# Changing a minibinder against the GAIN-B domain of adhesion G protein-coupled receptor L3

The target is the GAIN-B domain of rat adhesion G protein-coupled receptor L3.

Target sequence: DIVRENTDNIQLEVARLSTEGNLEDLKFPENTGHGSTIQLSANTLKQNGRNGEIRVAFVLYNNLGPYLSTENASMKLGTEAMSTNHSVIVNSPVITAAINKEFSNKVYLADPVVFTVKHIKQSEENFNPNCSFWSYSKRTMTGYWSTQGCRLLTTNKTHTTCSCNHLTNFAVLMAHVEVK

Starting binder: MKKKKRSSFAAQKGFEFITEIANIKLNKKGISKKDKKKLIKGIKAFIKELEEDPDIDKIQAYLMFLLKELLKYLLS

Computed backbone of the complex, before any changes:
């Protein structure tokens, strides 16, 4: 069973799949042209099955990212970013995957989750992409963007592809310098 | 400082509610009526808190909008 909900602000897909037959990698959304996507491997789906099935939820928040604070983001800065005055922006939608109602660290990932996001601002003023996730501490009641467990696979002027070893709410953060 | 903690908390609550809405829609016959009612009550209470706060920020307002939009599908 698959349930989809799409608006200008949010895209949502939930699926219940059998793990007892042949499974393919699962990609959301299936229309991948110039948009953002997230993919789970068939191996990951099979290893998280319960009673011969798995339940997956995907969410793409088209406009949420720029509203989330970049304060205390754990950016990995390249040499050029370290030597410039810059700010940090969330330069992508937020994209999310969850398996069997569980967030991130209770799910075994046989293969890393792979996501590709379309940049919001596509100019040379934005550089040093960082594959990030929203990390929230209930103890301190604070959230921040972390890169732990994520790495950059590819990037170009329009899209960035990342690999992460856990499921959560992902985005790509970038350094930003205003053109003089 | 307290406003930034409230903003982070609201963002986290928004993520949790939206994910739970997704899971309920998938589990038509597998979710108890009690659990669905509890979720709806929680979402409505959160929205009411935001509506009554004269000092909400942009992320709180945006999450309230998203949750209102999604709540109608949960109730259908």
């Amino acid at each position: 069973d698959i349930v989809r909900e799409n608006t200008d602000n949010i895209q949502l897909e939930v699926a219940r799949l059998s793990t007892e037959g042949n499974l393919e990698d699962l990609k959301f959304p299936e229309n991948t042209g110039h948009g953002s996507t997230i993919q789970l491997s068939a191996n990951t789906l099979k290893q998280n099955g319960r009673n011969g099935e798995i339940r997956v939820a995907f969410v793409l928040y088209n406009n949420l990212g720029p509203y989330l604070s970049t304060e205390n983001a754990s950016m990995k800065l390249g040499t050029e970013a370290m030597s410039t005055n810059h700010s940090v922006i969330v330069n992508s939608p937020v994209i999310t995957a969850a398996i069997n109602k569980e967030f991130s660290n209770k799910v075994y990932l046989a293969d890393p989750v792979v996501f590709t996001v379309k940049h919001i601002k596509q100019s040379e003023e934005n550089f040093n992409p960082n594959c990030s996730f929203w990390s929230y501490s209930k103890r301190t009641m604070t959230g921040y963007w972390s890169t732990q467990g994520c790495r950059l696979l590819t990037t170009n002027k329009t899209h960035t592809t990342c690999s992460c070893n856990h499921l959560t709410n992902f985005a790509v953060l970038m350094a930003h310098v205003e053109v003089k | 400082m307290k406003k930034k903690k409230r903003s982070s908390f609201a963002a986290q609550k928004g993520f949790e509610f939206i994910t739970e809405i997704a899971n309920i829609k998938l589990n038509k016959k597998g979710i108890s009526k009690k659990d669905k009612k509890k979720l709806i009550k929680g979402i409505k209470a959160f929205i009411k808190e935001l509506e009554e706060d004269p000092d909400i920020d942009k992320i709180q307002a945006y999450l309230m909008f998203l949750l209102k939009e999604l709540l109608k599908y949960l109730l259908s």

Every structure and every effect on binding described here is a computational prediction, not a measurement.

## Round 1: N23F

N23F is predicted to strengthen binding greatly. In the binder's first helix, Asn23 rests against target Lys101, whereas Phe23 settles among target Val14, Arg55, Val56, Ala57, Ala98 and Ile99. This mostly nonpolar strand surface probably suits an aromatic ring much better than a small polar amide. Although binder Thr19, Ala22 and Lys25 each give up some packing, this variant becomes the working design, the basis for comparison.

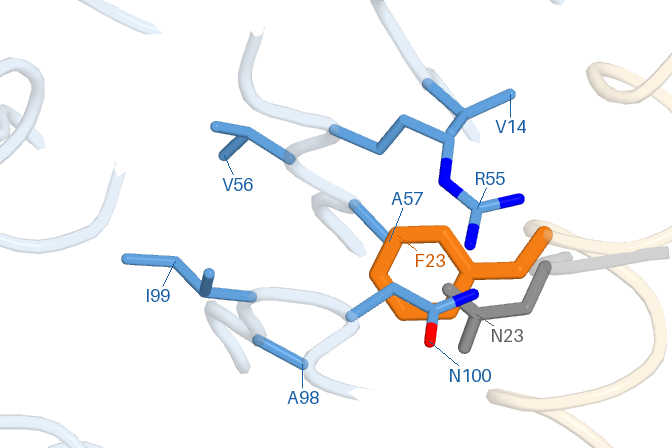
N23F, with the old side chain in gray, the new one in orange, and target residues including Val14, Ala57 and Ile99 in blue. Each close-up shows one of several predicted models, with close polar atoms joined by dashes; the text counts only contacts that most of the models share.

## Round 2: S8D+F23N+I59D

With S8D+F23N+I59D, predicted binding is reduced. Binder Asn23 abandons the patch that the ring occupies and meets target Phe103 instead. Binder Asp59, in the third helix, keeps target Tyr67 but loses Leu68, while Asp8, in the first, preserves the serine's hydrogen bond to the backbone of target Gly143. Given round 1, losing the ring is a likely cause, though the aspartates cannot be judged separately. None is kept.

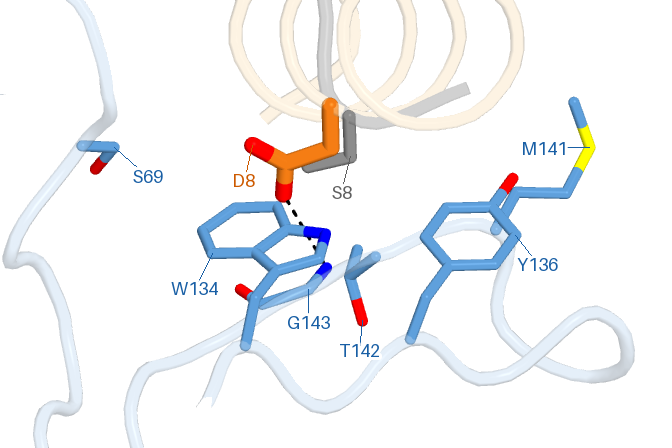
S8D beside target Trp134, Tyr136, Thr142 and Gly143.

## Round 3: I18G+I59N+Y62F

I18G+I59N+Y62F is predicted to impair binding and is set aside. Binder Ile18 lies against target Ile10, Val59 and Tyr61, a hydrophobic surface that glycine can hardly reach. Binder Asn59 trades packing for a hydrogen bond to the backbone of target Ser69, and binder Phe62 lacks the hydroxyl that bonds to target Asn9. Any of these differences could contribute.

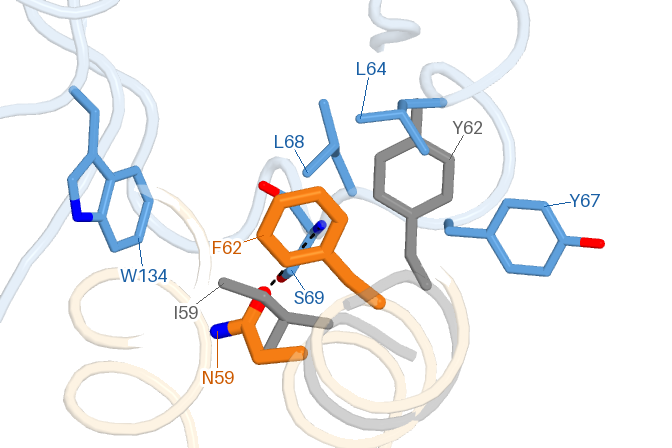
Y62F and I59N near target Leu64, Tyr67, Leu68 and Ser69, with the old binder laid onto the new pose.

## Round 4: F15L+I18V+F23L

F15L+I18V+F23L is predicted to weaken binding. In the working design, binder Phe15 nestles among target Tyr61, Leu64, Val94, Trp134 and Asn169, with binder Ile18 and Phe23 farther along the same helix. When all three shrink, the binder shifts and none of the replacements holds a stable contact. Hydrophobic character alone seems insufficient without the size and shape to fit, and the larger residues stay.

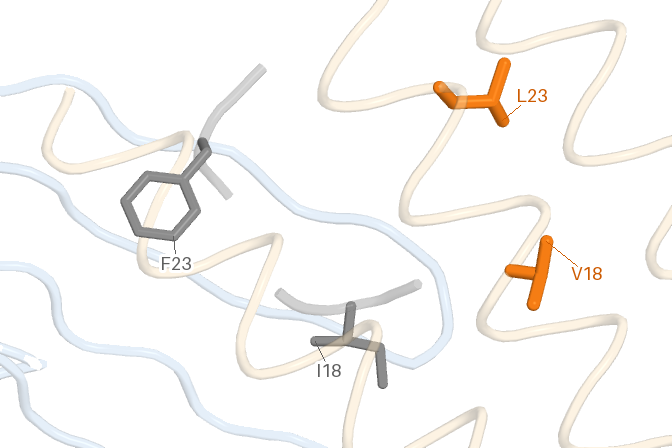
F23L and I18V, with the old binder laid onto the new pose and no target residue near enough to draw.

## Round 5: N27D

N27D leaves predicted binding essentially unchanged. Asn27, in a binder loop, only grazes target Arg16 and Arg55, while aspartate forms salt bridges with both. Charge pairs at a protein surface often gain little over their interactions with water, which may be the case here. Asn27 is retained.

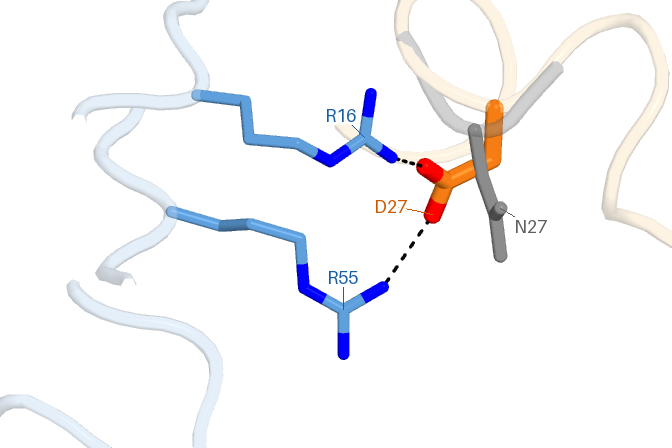
N27D next to target Arg16 and Arg55.

## Round 6: K4D+Y73Q

K4D+Y73Q is predicted to improve binding. Binder Lys4 forms a salt bridge with target Glu71, and aspartate puts a like charge there instead. In the binder's third helix, Tyr73 leans on target Glu5, whereas Gln73 only brushes Glu5 and Thr7. Both look like losses, so the contacts do not explain the result. The pair enters the working design.

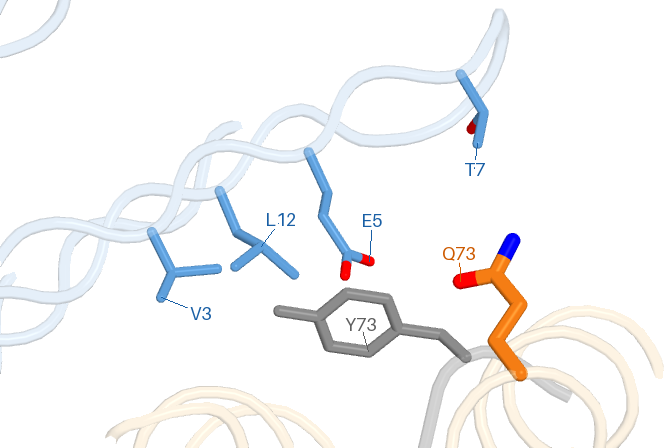
Y73Q near target Val3, Glu5, Thr7 and Leu12.

## Round 7: Q12A+I18L+N27W

After Q12A+I18L+N27W, predicted binding is sharply reduced. Binder Ala12 cannot make the glutamine's hydrogen bond to target Trp134, and binder Leu18 keeps target Tyr61 but lets go of Ile10. Binder Trp27 gains packing against target Arg55, yet the binder's Phe23 slips off target Val14. Several small disturbances along the first helix may add up, and all three changes are dropped.

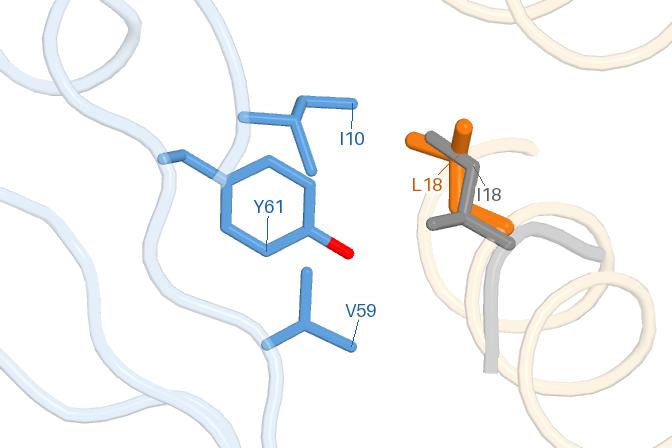
I18L beside target Ile10, Val59 and Tyr61.

## Round 8: Y62F

On its own, Y62F is predicted to be harmful. The binder's ring still lies against target Asn9, Asn63, Leu64 and Tyr67, but the hydrogen bond to Asn9 is gone. A distant contact between binder Met1 and target Met141 also disappears. Since the change removes only a hydroxyl, the lost hydrogen bond is the simplest explanation. Tyr62 stays.

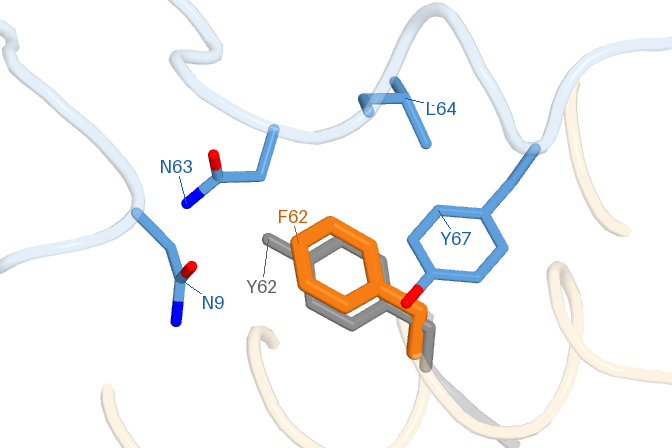
Y62F among target Asn9, Asn63, Leu64 and Tyr67.

## Round 9: S8V+K25E+G30M

S8V+K25E+G30M is predicted to weaken binding severely and is discarded. Binder Val8 still packs but lacks the serine's hydrogen bond to target Gly143. Binder Lys25 touches target Leu12 and pairs with Glu5; glutamate loses both interactions and may be repelled by Glu5. In the binder's second helix, Met30 makes as little contact as glycine. The lost polar interactions are plausible causes, though neither is isolated.

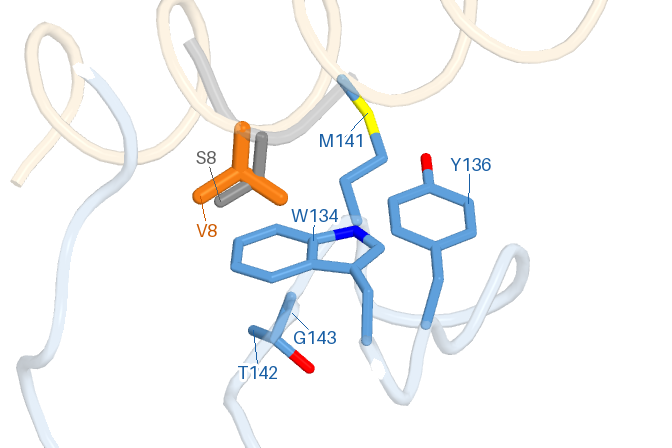
S8V near target Trp134, Tyr136, Thr142 and Gly143.

## Round 10: K5L+S8R+Q12Y

For K5L+S8R+Q12Y, predicted binding is greatly reduced. Binder Leu5 loses the lysine's contact with target Met141. Binder Arg8 keeps the bond to target Gly143 but moves from Tyr136 and Thr142 toward Trp134, and binder Tyr12 gives up the hydrogen bond to that tryptophan. This stretch of helix may fit poorly with two bulkier side chains. The working design stands.

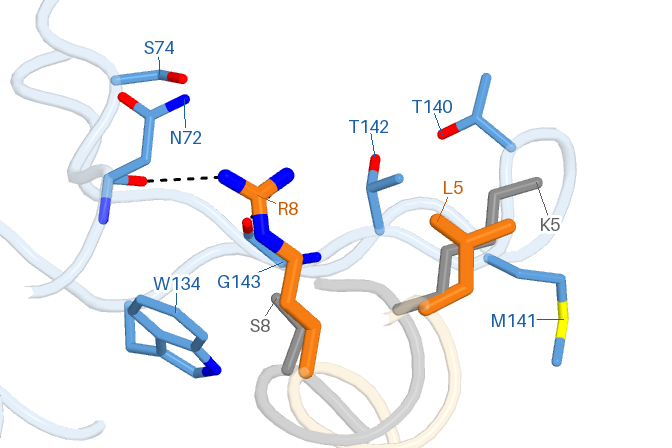
S8R and K5L beside target Trp134, Met141, Thr142 and Gly143.

## Round 11: L70H

L70H is predicted to be harmless, with no clear gain. Leucine and histidine both contact target Ile10 from the binder's third helix, and binder Ile18 picks up target Val59. The position appears to tolerate a more polar residue, but the change is not adopted.

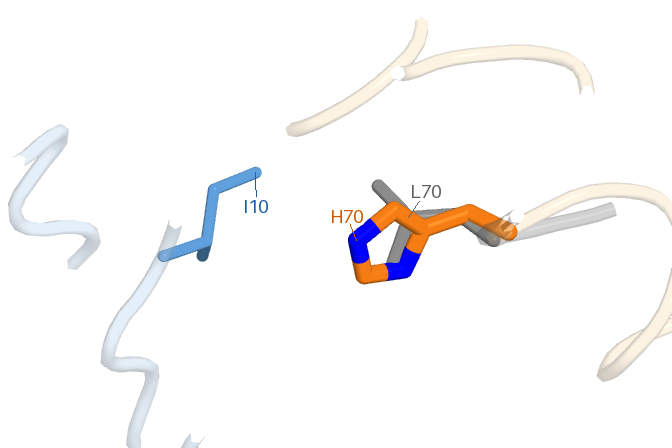
L70H next to target Ile10.

## Round 12: K5S+F15V

K5S+F15V is predicted to impair binding. Of the largely aromatic and aliphatic cluster around binder Phe15, valine reaches only target Tyr61. Binder Ser5 keeps target Met141 but loses Thr142, and binder Ser8 no longer bonds to target Gly143. The missing ring is the likelier cause, although the two changes are not separated. Neither is carried forward.

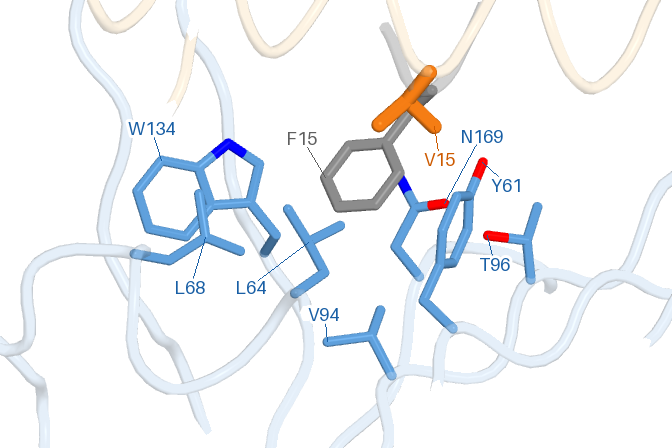
F15V among target Tyr61, Leu64, Val94, Trp134 and Asn169.

## Round 13: F23N

F23N alone is predicted to be very harmful. Binder Asn23 merely skims target Val14, Ala57 and Asn100, giving up the ring's broad packing across the strands. This mirrors round 1 and supports the view that Phe23 is an anchor, so it remains.

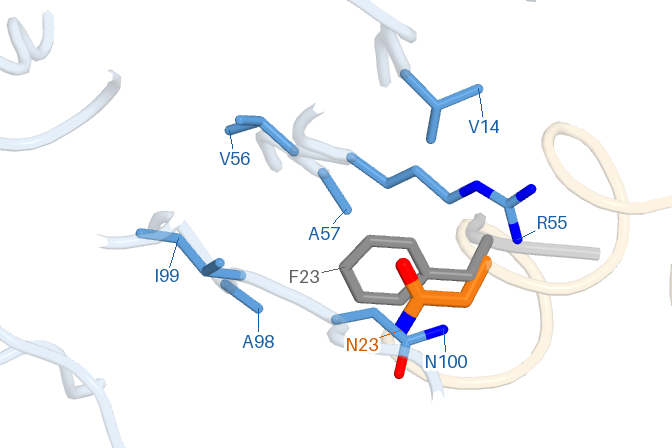
F23N beside target Val14, Arg55, Ala57, Ile99 and Asn100.

## Round 14: G14L+N27E+I59N

With G14L+N27E+I59N, predicted binding is improved. Binder Gly14 hardly meets the target, whereas leucine reaches target Leu64. Binder Glu27, like the asparagine, only grazes target Arg16, but the backbone of binder Leu26 now hydrogen-bonds to that arginine. Binder Asn59 retains target Tyr67 and loses Leu68. The new packing and backbone bond may outweigh the losses, though no single change can take the credit. All three join the working design.

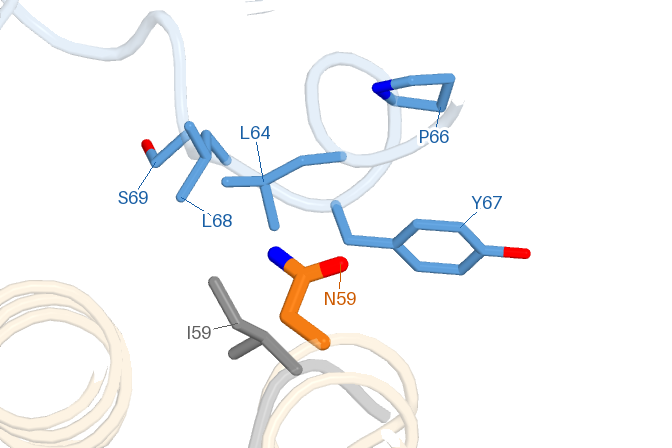
I59N near target Leu64, Pro66, Tyr67 and Leu68.

## Round 15: K5R

K5R is predicted to be neutral for binding. Binder Lys5 rests on target Thr142, while arginine lies against target Met141 and bonds to the backbone of Thr140. Binder Met1 loses its own contact with Met141, so gains and losses may cancel. Lys5 is kept.

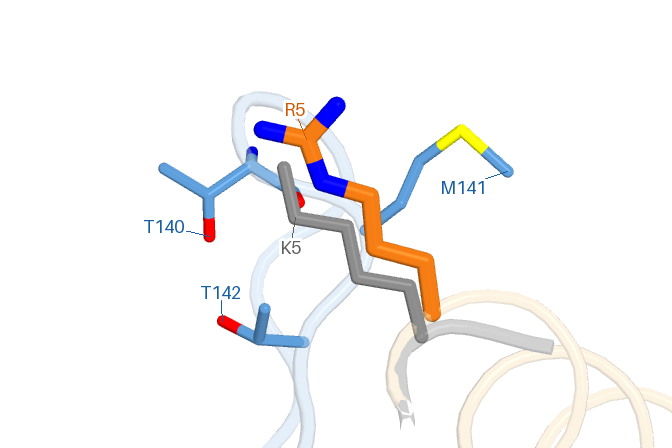
K5R beside target Thr140, Met141 and Thr142.

## Round 16: K5L+S8A+L26F

K5L+S8A+L26F is predicted to weaken binding and is not kept. Binder Leu5 and Ala8 preserve the packing against target Thr142 and Trp134, respectively. Binder Phe26 extends to target Asp1 and Val3, but its backbone bond to Arg16 is lost, and binder Lys25 leaves target Leu12. The larger ring may nudge the helix end out of place; touching more of the target does not guarantee a gain.

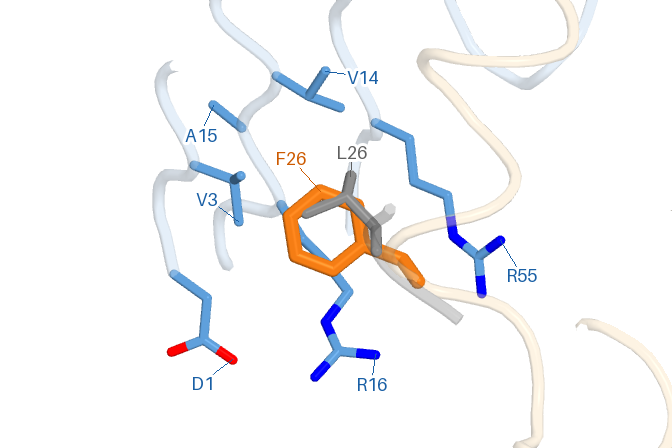
L26F among target Asp1, Val3, Val14 and Arg16.

## Round 17: F15V+L26V

F15V+L26V is predicted to impair binding greatly. Binder Val15 scarcely reaches the cluster that phenylalanine fills. Binder Val26 keeps the backbone bond to target Arg16 but packs only against Val14, and binder Leu14 and Phe23 lose contacts too. Shortening two separated side chains probably loosens the whole helix, and both changes are rejected.

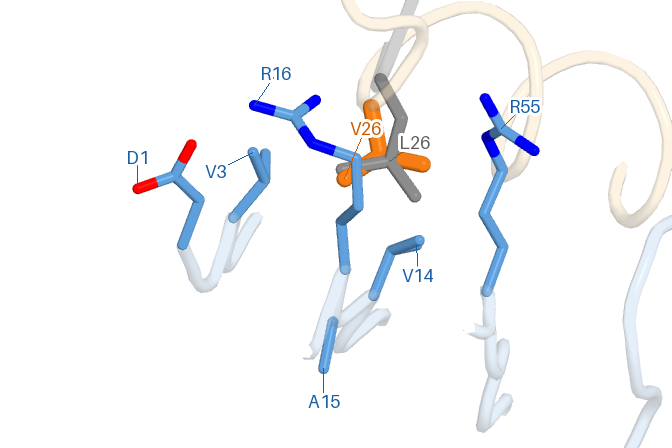
L26V near target Val14, Ala15, Arg16 and Arg55.

## The resulting design: K4D+G14L+N23F+N27E+I59N+Y73Q

The best design overall comes from round 14 and includes the changes from rounds 1 and 6. Its predicted binding is far stronger than that of the starting binder, and its interface is modelled with confidence.

Final binder: MKKDKRSSFAAQKLFEFITEIAFIKLEKKGISKKDKKKLIKGIKAFIKELEEDPDIDKNQAYLMFLLKELLKQLLS

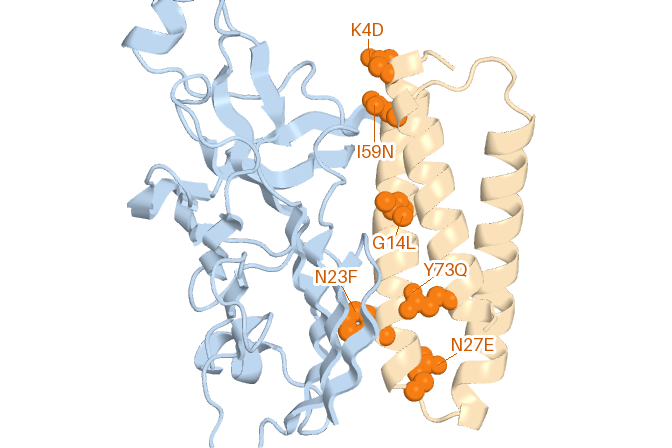
The whole final complex, with the target in pale blue, the binder in pale orange and the side chains that differ from the start as orange spheres.

## What this target wants from a binder

The predictions favor a first helix that lays large hydrophobic side chains across the target's strands. The clearest case is binder Phe23, on the patch around target Val14, Ala57 and Ile99. Combined changes also support binder Phe15 beside target Tyr61 and Trp134, binder Ile18 against target Ile10 and Val59, and binder Leu26 along target Val14 to Arg16. Binder Leu14 may extend this surface to target Leu64.

Among polar contacts, the hydrogen bond from binder Tyr62 to target Asn9 has the most direct support. Less certainly, the predictions favor binder Lys25 near target Glu5, with a small serine at binder position 8 and glutamine at 12. The binder tolerates arginine at 5, aspartate at 27 and histidine at 70, without predicted benefit.

The changes to avoid are swapping the ring at binder position 23 for a small polar group, shrinking the hydrophobic anchors and removing the Tyr62 hydroxyl. Added bulk at 8, 12 or 26 and charge reversal at 25 also call for caution, since each appears only in combinations predicted to weaken binding.